# Tuning an antibody Fv against Streptomyces DsbA

An arginine stands out on a loop of the target, amid a largely acidic surface, and the starting antibody rests a tryptophan and a tyrosine against it. The target is the disulfide bond formation protein DsbA from Streptomyces.

Target sequence: MSDTDPLPTVRPVLDVWCELQCPDCHQALDDLRALRARYGDRLEIRLRHFPLEKHKHAYAAAQAAEEAAEQGQAWPYVEAVLARTGELAERGEKLLVEVAGELGLDAEEVDTALIDGRHMLIVDADQAEGKAMGVTGTPTYVIDGVRLDGGKSQEGLRERVEEIADRLLAG

Starting Fv: VH: QVQLVQSGAEVKKPGASVKVSCKASGYKFTRHLIHWVRQAPGQRPEWMGWIYPKNGVTKYSQKFQDRVNLTRDTSASTVFMELINLRFEDTAIYYCIRMGRDSPWGQGTLVTVSS VL: EIVLTQSPLSLPVTLGQPASISCRSSQDLDTGGSLNLLNWFQQRPGQSPRRLIYKVSERSSGVPDRFSGSGSGTDFTLRISRVEAEDIGVYYCMQSAQPPRTFGQGTRLEIK

Computed backbone of the complex, before any changes:
């Protein structure tokens, strides 16, 4: 009789380093939706905050996204804001609160969270970890310790993620 | 109508500890951070840290992180600031602040450290 | 950590005249990743401080429109267009753009 305890199940984790004023992160949403459709719960997709200093409202948007996560709607909020990066650049925190209201969130709580600093620790910790992992721009994908970015293009990034995820799920 | 009511003044010896309470009313206790700030005589205010009453998460100033502990009792709408190993320079008025756009402060609690 | 320097530290004014208080930051608050989170607090005699201004120029609820804030980068100003008797007290700037949060020394506003 072989000793064949099942191997520990390792659920692959895809870290997506992004920020909500970045148009390239908006373009990445189609690939993220495709990955969710293909893998479902077998692939964990995590948003990791990496606000770029050149984008004045990215830090506030990261804080608002954390508040939306506290209210149970992290990804709907992220997707809604990413669809409006140009408007975010012009309107800043007013848009962040407005989007919260449009999604039925407690927009007053989001507005409060933008000023009281409750989410600064989480955003700062993500940014520091991203820098330590060599992240310099957004979007950047990390899966199984492999850092993937498309340089000037996202072409082929989803397929590379799928290749790694399939290998991990096979064992 | 927002009120932050702090516990009364305290006199302590060096090496002792103090625990100051801050009872909140007139708003949703879990919606806002409570920050703690102290002001020694003739000095600028000094930020000590904050607590998020919803989940108890804290952030401390590096200066105080080894000596301060912030806690809350959500059923009593109360936060607590404990400062240990008191020194003479810890003599100050300690304030809790409900942080938000209007940011009301508590009335302050004088802590005097003397031998 | 960011040092805020207020000027003047003592400000005697005549009732009905304007007053200005300066707050200079040791670092550019625009480059910390957060928006300019420069705040002004007022402490009337015998009372707890309260916030007057947040985000450089936004008045808190109930603050008269004779109070205004302005500035960017390293230089910020609180203006009172016409000083009234209830404006006596100490005024502090505070930054929340970068940890740790820090305060200015305070400016004591007095009536001549």
């Amino acid at each position: 009789m072989s000793d064949t305890d099942p191997l520990p199940t390792v659920r692959p984790v895809l870290d997506v380093w992004c920020e909500l004023q970045c148009p390239d992160c908006h373009q990445a949403l189609d690939d993220l939706r495709a990955l969710r459709a293909r893998y479902g719960d077998r692939l964990e997709i995590r948003l990791r905050h990496f606000p770029l200093e050149k984008h004045k409202h990215a830090y506030a948007a990261a804080q608002a996204a954390e508040e939306a996560a506290e209210q149970g709607q992290a990804w709907p909020y992220v997707e809604a804001v990413l669809a409006r990066t140009g408007e975010l650049a012009e309107r800043g925190e007013k848009l962040l609160v407005e989007v919260a209201g449009e999604l039925g969130l407690d927009a007053e709580e989001v507005d409060t969270a933008l000023i009281d600093g409750r989410h600064m620790l989480i955003v700062d910790a993500d940014q520091a970890e991203g820098k330590a992992m060599g992240v310099t721009g957004t979007p950047t994908y990390v899966i199984d310790g492999v850092r993937l970015d498309g340089g000037k293009s996202q072409e082929g990034l989803r397929e590379r993620v799928e290749e790694i995820a399939d290998r991990l799920l096979a064992g | 109508q927002v009120q932050l009511v702090q516990s009364g003044a305290e006199v302590k010896k060096p090496g002792a500890s103090v625990k100051v309470s801050c009872k909140a009313s007139g708003y949703k206790f879990t919606r806002h951070l409570i920050h703690w700030v102290r002001q020694a005589p003739g000095q600028r205010p000094e930020w000590m840290g904050w607590i998020y009453p919803k989940n108890g998460v804290t952030k401390y100033s590096q200066k105080f992180q080894d000596r301060v502990n912030l806690t809350r009792d959500t059923s009593a709408s109360t936060v607590f600031m404990e400062l240990i190993n008191l020194r003479f320079e810890d003599t100050a008025i300690y304030y809790c602040i409900r942080m938000g756009r209007d940011s009301p402060w508590g009335q302050g609690t004088l802590v005097t450290v003397s031998s | 950590e960011i040092v805020l320097t207020q000027s003047p530290l003592s400000l005697p004014v005549t009732l009905g005249q304007p007053a200005s208080i300066s707050c200079r930051s040791s670092q550019d608050l625009d480059t910390g990743g957060s928006l300019n989170l420069l705040n002004w607090f007022q402490q009337r005699p015998g009372q707890s401080p309260r916030r007057l201004i947040y985000k450089v120029s936004e008045r808190s609820s109930g603050v008269p429109d004779r109070f205004s804030g302005s500035g960017s980068g390293t230089d910020f100003t609180l203006r009172i267009s016409r000083v009234e008797a209830e404006d006596i007290g100490v005024y502090y700037c505070m930054q929340s753009a970068q940890p740790p949060r820090t305060f200015g020394q305070g400016t004591r506003l007095e009536i001549k």

All structures and binding changes here come from computation, with nothing measured at the bench. Antibody residues carry the prefix VH or VL, and unprefixed residues belong to DsbA. Numbering runs sequentially along each chain. Each step modifies the working design, meaning the best one so far.

## Step 1

VH R31H replaces an arginine that forms salt bridges with D106, E108 and E109, while VL K55Y replaces a lysine paired with E93. The binder bearing both is predicted to engage DsbA less tightly than the starting design. The histidine only grazes the target, and the tyrosine leans on E93 without a charge. Lost charge pairing at either site is the likely cause.

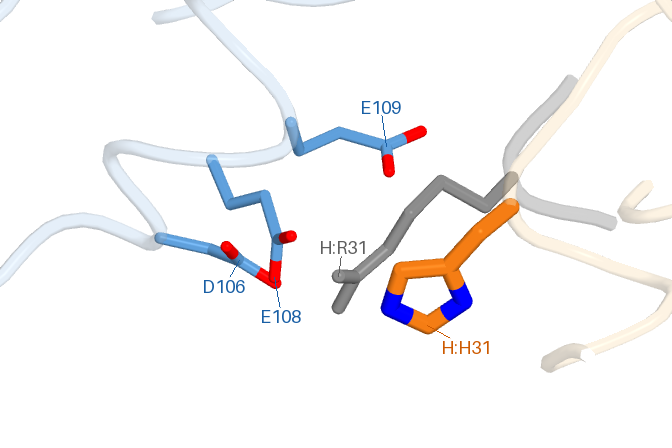
VH R31H near D106, E108 and E109, with the old side chain gray, the new one orange and target residues blue. Throughout, dashed lines are the polar contacts of just the one model drawn; a bond that most other predictions lack is treated as absent in the text.

## Step 2

VH R31W changes the same salt-bridging arginine, and VH G100V enlarges a glycine that skims I115. In the model, this pair reduces binding sharply. No reliable pose emerges, so lost charge and crowding are only possible explanations.

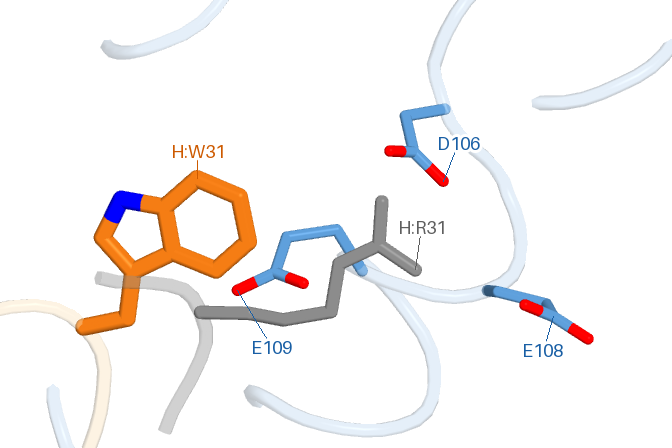
VH R31W with D106, E108 and E109.

## Step 3

VL G33Y and VL P99K alter light contacts, the glycine's with Y59 and the proline's with M120 and D124. Together they are expected to weaken binding. The complex is too uncertain for contacts to explain why, though glycine and proline often set a loop's shape.

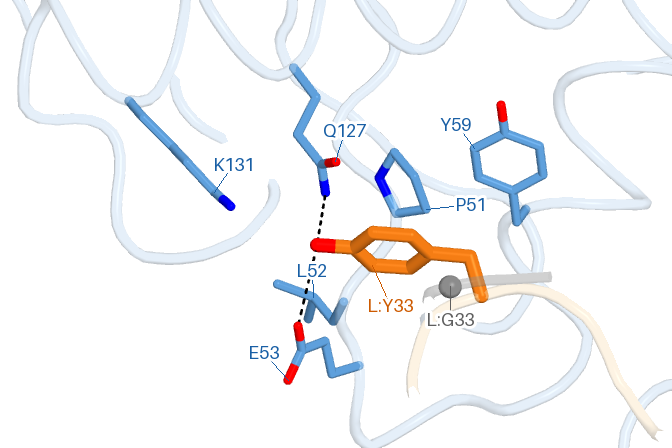
VL G33Y among P51, L52, E53, Y59, Q127 and K131.

## Step 4

VL L35V shortens a leucine lying against K56, H57 and E93, and VL S96R replaces a serine that brushes M120. This binder is predicted to hold DsbA far less tightly than the working design. Its placement is unreliable, leaving the cause open.

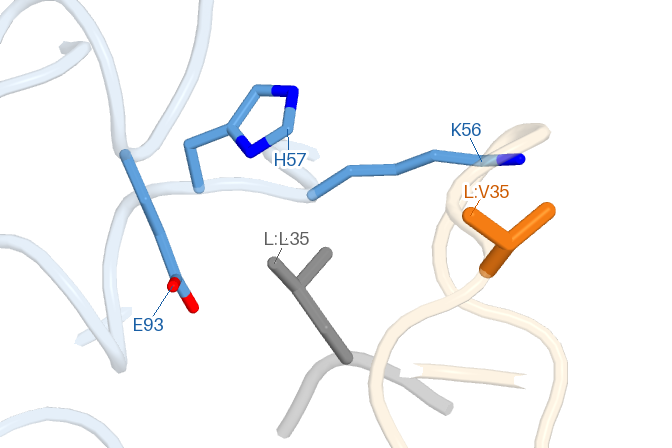
VL L35V with K56, H57 and E93, the variant overlaid on the earlier design's pose.

## Step 5

VH R101K changes an arginine that pairs with D111 and rests on I115, while VL S34R changes a serine touching Y59. The pair boosts predicted binding, and both mutations enter the working design.

VH K101 keeps the old contacts. VL R34 stays against Y59 and adds a salt bridge to D124, and VL K55 now meets I115. The added charge pair plausibly helps, although neither mutation is tested alone.

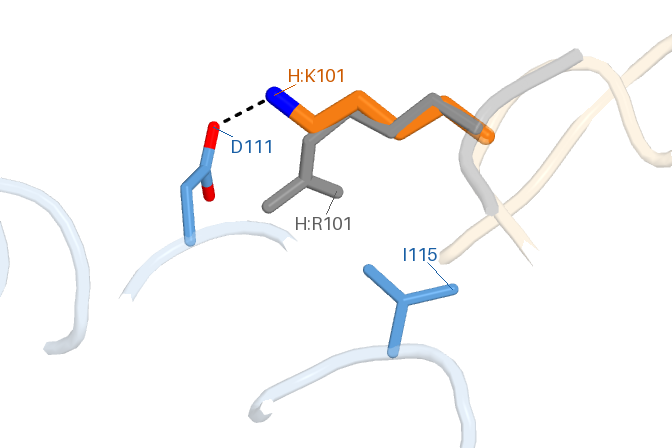
VH R101K beside D111 and I115.

## Step 6

VH R31K swaps the arginine now bridging to D106 and E109, and VL L37R replaces a leucine with no stable target contact. They are expected to improve binding greatly, and both are carried forward.

VH K31 preserves those bridges and the backbone hydrogen bond to R118. VL R37 pairs with E93 and hydrogen-bonds to the backbone of L114, while VH K101 gains a bridge to E108. Turning an idle position into a partner for an acid probably contributes, but the lysine may share the credit.

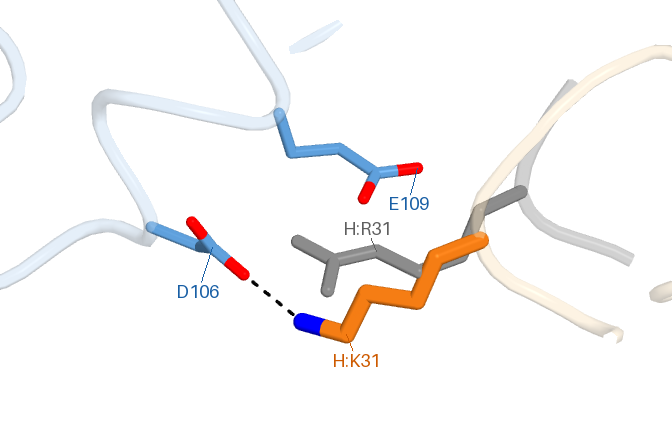
VH R31K beside D106 and E109.

## Step 7

VL G32S replaces a glycine that grazes Y59, and VL R34F removes the arginine contacting Y59 and D124. The modelled binder engages DsbA less tightly than the working design.

The serine meets E53, K56 and the backbone of H55, but the phenylalanine finds no lasting partner. VH contacts also shift, gaining L121 and E70 but losing hydrogen bonds to D116 and R118. The gains apparently cannot offset these losses and the missing D124 bridge.

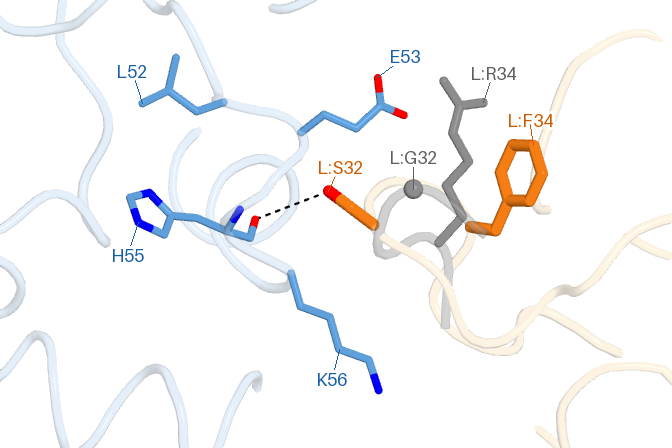
VL G32S and VL R34F with L52, E53, H55 and K56, the old binder overlaid on the new pose.

## Step 8

VH H32R replaces a histidine in faint contact with T112, and VL T31K a threonine with no steady partner. In this binder, the pair does not appreciably alter predicted binding, and neither is kept. The arginine bridges to E109 and rests on T112, but repulsion from nearby R118 may cancel the benefit. The lysine only just reaches E53.

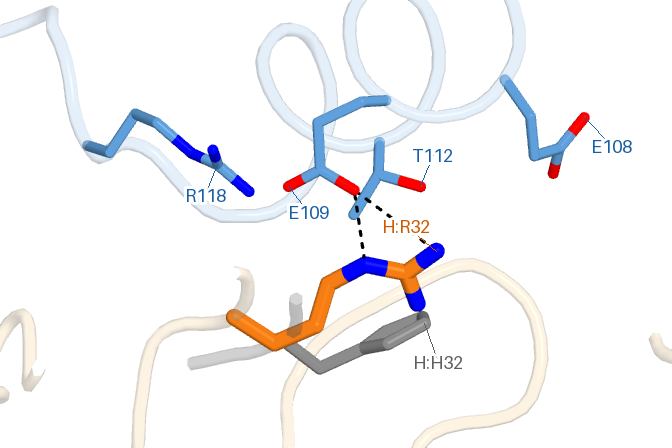
VH H32R with E108, E109, T112 and R118.

## Step 9

VL T31K again replaces the unengaged threonine, now alongside VL L35I at the leucine resting on K56. These mutations are expected to leave binding about as is, so the working design stands. The isoleucine touches K56 and H57, the lysine skims E53, and VH K101 loses its packing against D111. Such small changes seem to matter little overall.

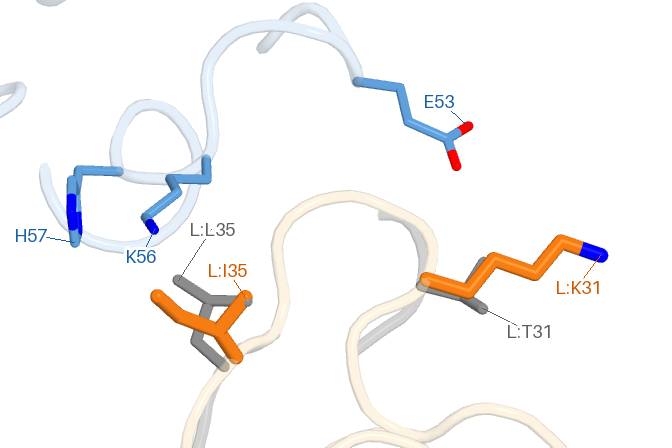
VL L35I and VL T31K near E53, K56 and H57.

## Step 10

VH M99E changes a methionine lying against D116, and VL L35I again changes the leucine at K56. The resulting binder is computed to engage DsbA about as tightly as the working design, and is not adopted.

Both new side chains keep those contacts. VH H35 loses its hydrogen bond to the D116 backbone, while VH Y52 gains one to E70. The contacts do not explain why an acid is tolerated beside D116.

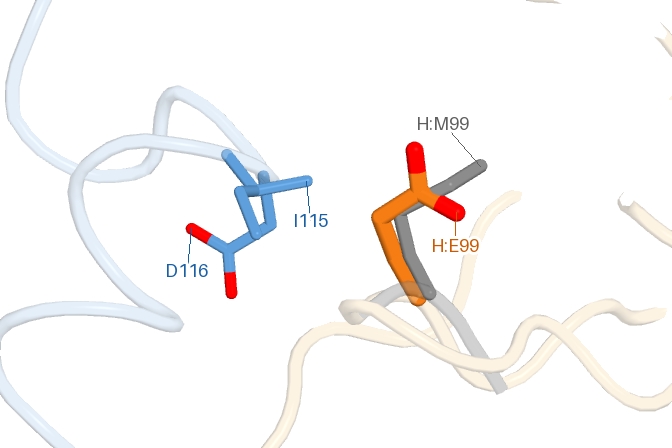
VH M99E beside I115 and D116.

## Step 11

VL Y54M replaces a framework tyrosine resting on I115, and VL R101Q an arginine that hydrogen-bonds to the backbone of I115 and D116. The pair reduces predicted binding.

Methionine still covers I115, but glutamine makes no stable contact, and VH K101 loses its E108 bridge. Arginine's reach and its ability to donate hydrogen bonds to backbone carbonyls are probably missed.

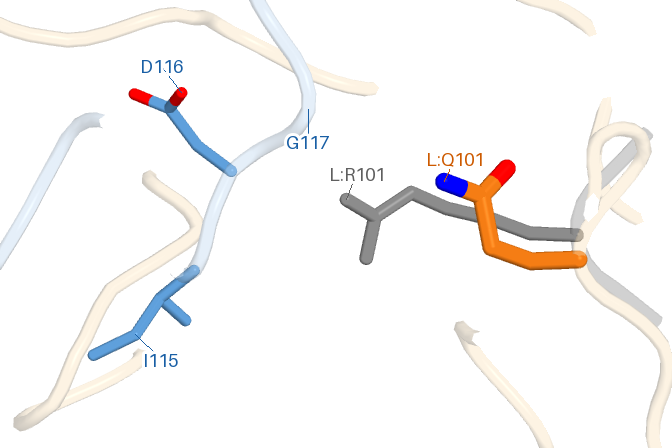
VL R101Q with I115, D116 and G117.

## Step 12

VL G33V enlarges a glycine that brushes K56 and Y59, while VL R37N removes the arginine bonded to E93 and L114. The combination is expected to weaken binding. Valine nestles against P51, E53 and Y59, but asparagine falls out of contact and VH K101 again loses E108. The extra packing seems a poor trade for those polar interactions.

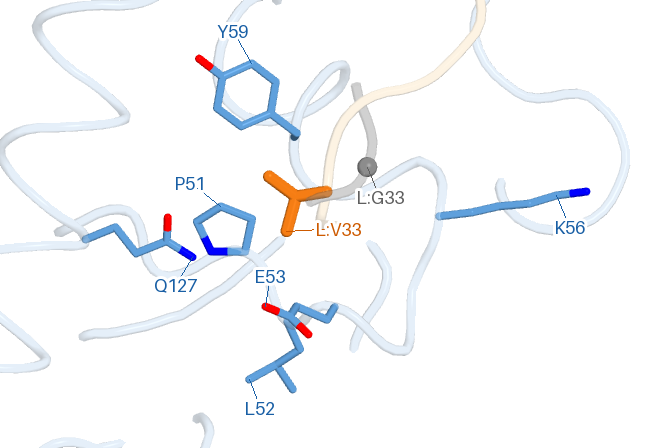
VL G33V among P51, L52, E53, K56, Y59 and Q127.

## Step 13

VH Y52F changes a tyrosine that lies against R118 and hydrogen-bonds to it, and VL K55F changes the lysine contacting E93 and I115. This binder is predicted to grip DsbA less tightly than the working design.

Both phenylalanines stay beside the same neighbours, but the R118 hydrogen bond and the lysine's E93 bridge vanish, as does the bridge from VH K101 to E108. Filling the space appears insufficient without the polar groups.

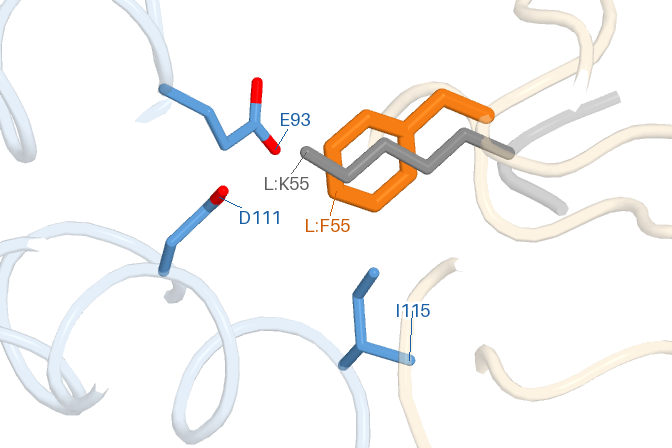
VL K55F with E93, D111 and I115.

## Step 14

VH G100K replaces the glycine skimming I115, and VL K55T the lysine at E93 and I115. In the model, they reduce binding severely.

The new lysine touches T112, while the threonine loses hold of the target. Backbone hydrogen bonds from VH H35 to D116 and VL R101 to I115 disappear, along with the E108 bridge. Taken with step 2, this suggests little room for a side chain at VH 100, though both variants also give up a charged contact.

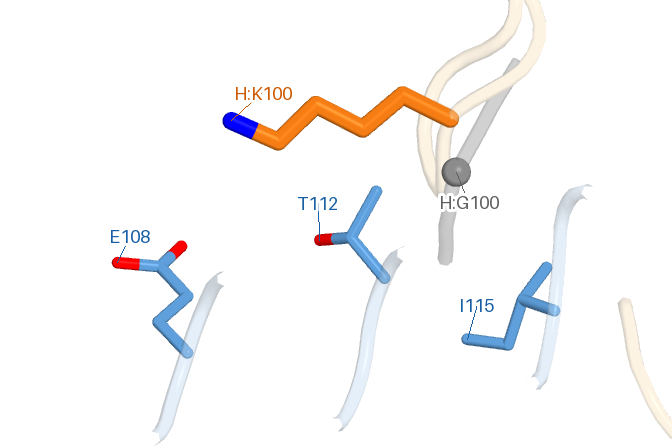
VH G100K near E108, T112 and I115.

## Step 15

VH K31R restores the original residue opposite D106 and E109, and VL G33V again replaces the glycine near K56 and Y59. The pair is expected to weaken binding.

The arginine matches the lysine's contacts, and the valine meets P51, E53 and Y59, yet VL R101 loses its bonds to the I115 and D116 backbone. The valine may nudge VL out of position, but its effect cannot be separated from the reversion.

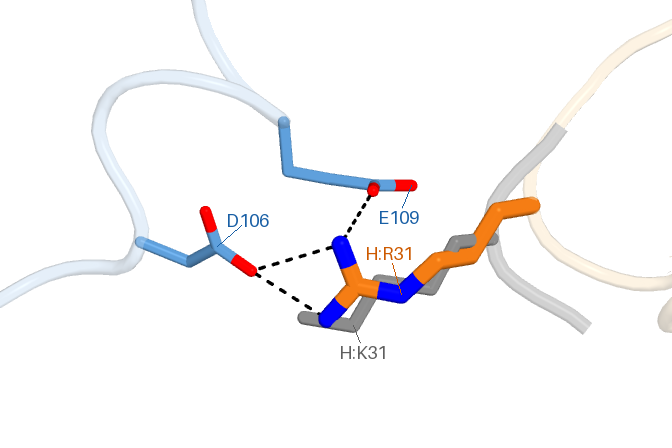
VH K31R beside D106 and E109.

## Step 16

VL G33L changes that same lightly touching glycine, and VL R101T the arginine holding the I115 and D116 backbone. The computed complex is less tight than the working design's.

Leucine rests on Y59, but threonine has no steady partner. VH H35 loses its bond to D116, VH Y52 its bond to R118, and VH W50 moves from R118 to L121. VL R34 gains contacts with L114 and M120, but these probably cannot make up for a looser hold on the target loop.

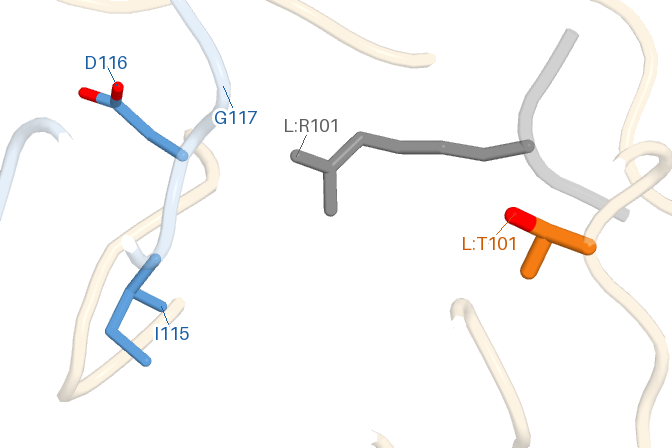
VL R101T with I115, D116 and G117.

## Step 17

VL G33N replaces the glycine near K56 and Y59, and VL R34L the arginine contacting Y59 and D124. Together they reduce predicted binding. Both new residues touch Y59 and the leucine also reaches M120, but the D124 bridge is gone. As in step 7, a hydrophobic residue seems a poor substitute for that charge, though losing the glycine may also cost.

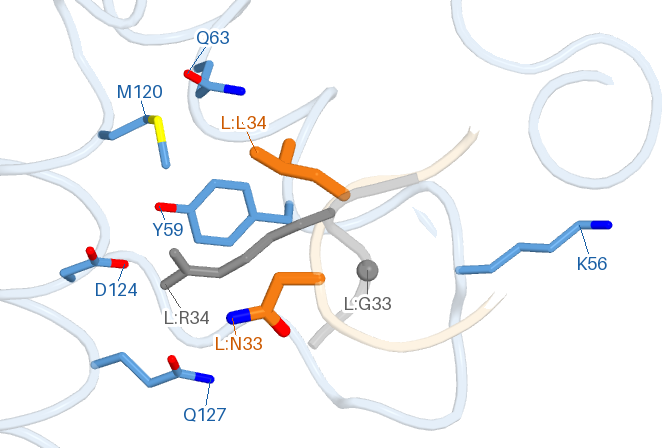
VL R34L and VL G33N with K56, Y59, Q63, M120, D124 and Q127.

## The final design

The best design overall comes from step 6 and carries VH R31K, VH R101K, VL S34R and VL L37R. It is predicted to bind far better than the start, with a confidently modelled interface.

Final Fv: VH: QVQLVQSGAEVKKPGASVKVSCKASGYKFTKHLIHWVRQAPGQRPEWMGWIYPKNGVTKYSQKFQDRVNLTRDTSASTVFMELINLRFEDTAIYYCIRMGKDSPWGQGTLVTVSS VL: EIVLTQSPLSLPVTLGQPASISCRSSQDLDTGGRLNRLNWFQQRPGQSPRRLIYKVSERSSGVPDRFSGSGSGTDFTLRISRVEAEDIGVYYCMQSAQPPRTFGQGTRLEIK

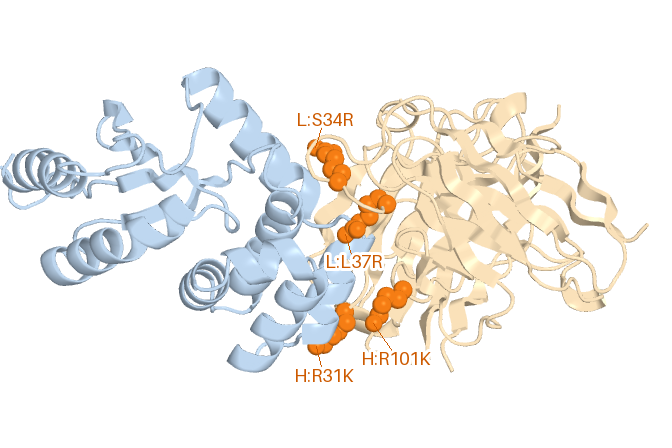
The whole final complex, with DsbA pale blue, the Fv pale orange and side chains that differ from the start as orange spheres.

## What DsbA wants from a binder

The predictions favor long, positive side chains facing the target's acids: VH K31 at D106 and E109, VH K101 at E108 and D111, VL R34 at D124, and VL R37 and VL K55 at E93. They also favor a close hold on the stretch from I115 to R118. There VL R101 bonds to the backbone, VL Y54 covers I115, and the aromatic VH W50 and VH Y52 meet R118, with the tyrosine adding a hydrogen bond.

Extra positive charge at VH 32 and VL 31 brings no predicted gain, while isoleucine at VL 35 and glutamate at VH 99 appear tolerated. The models argue against trading the engaged lysines and arginines for neutral residues, even ones that pack well, and against enlarging VH G100 or VL G33. Because mutations always come in pairs here, each single-position preference remains an inference.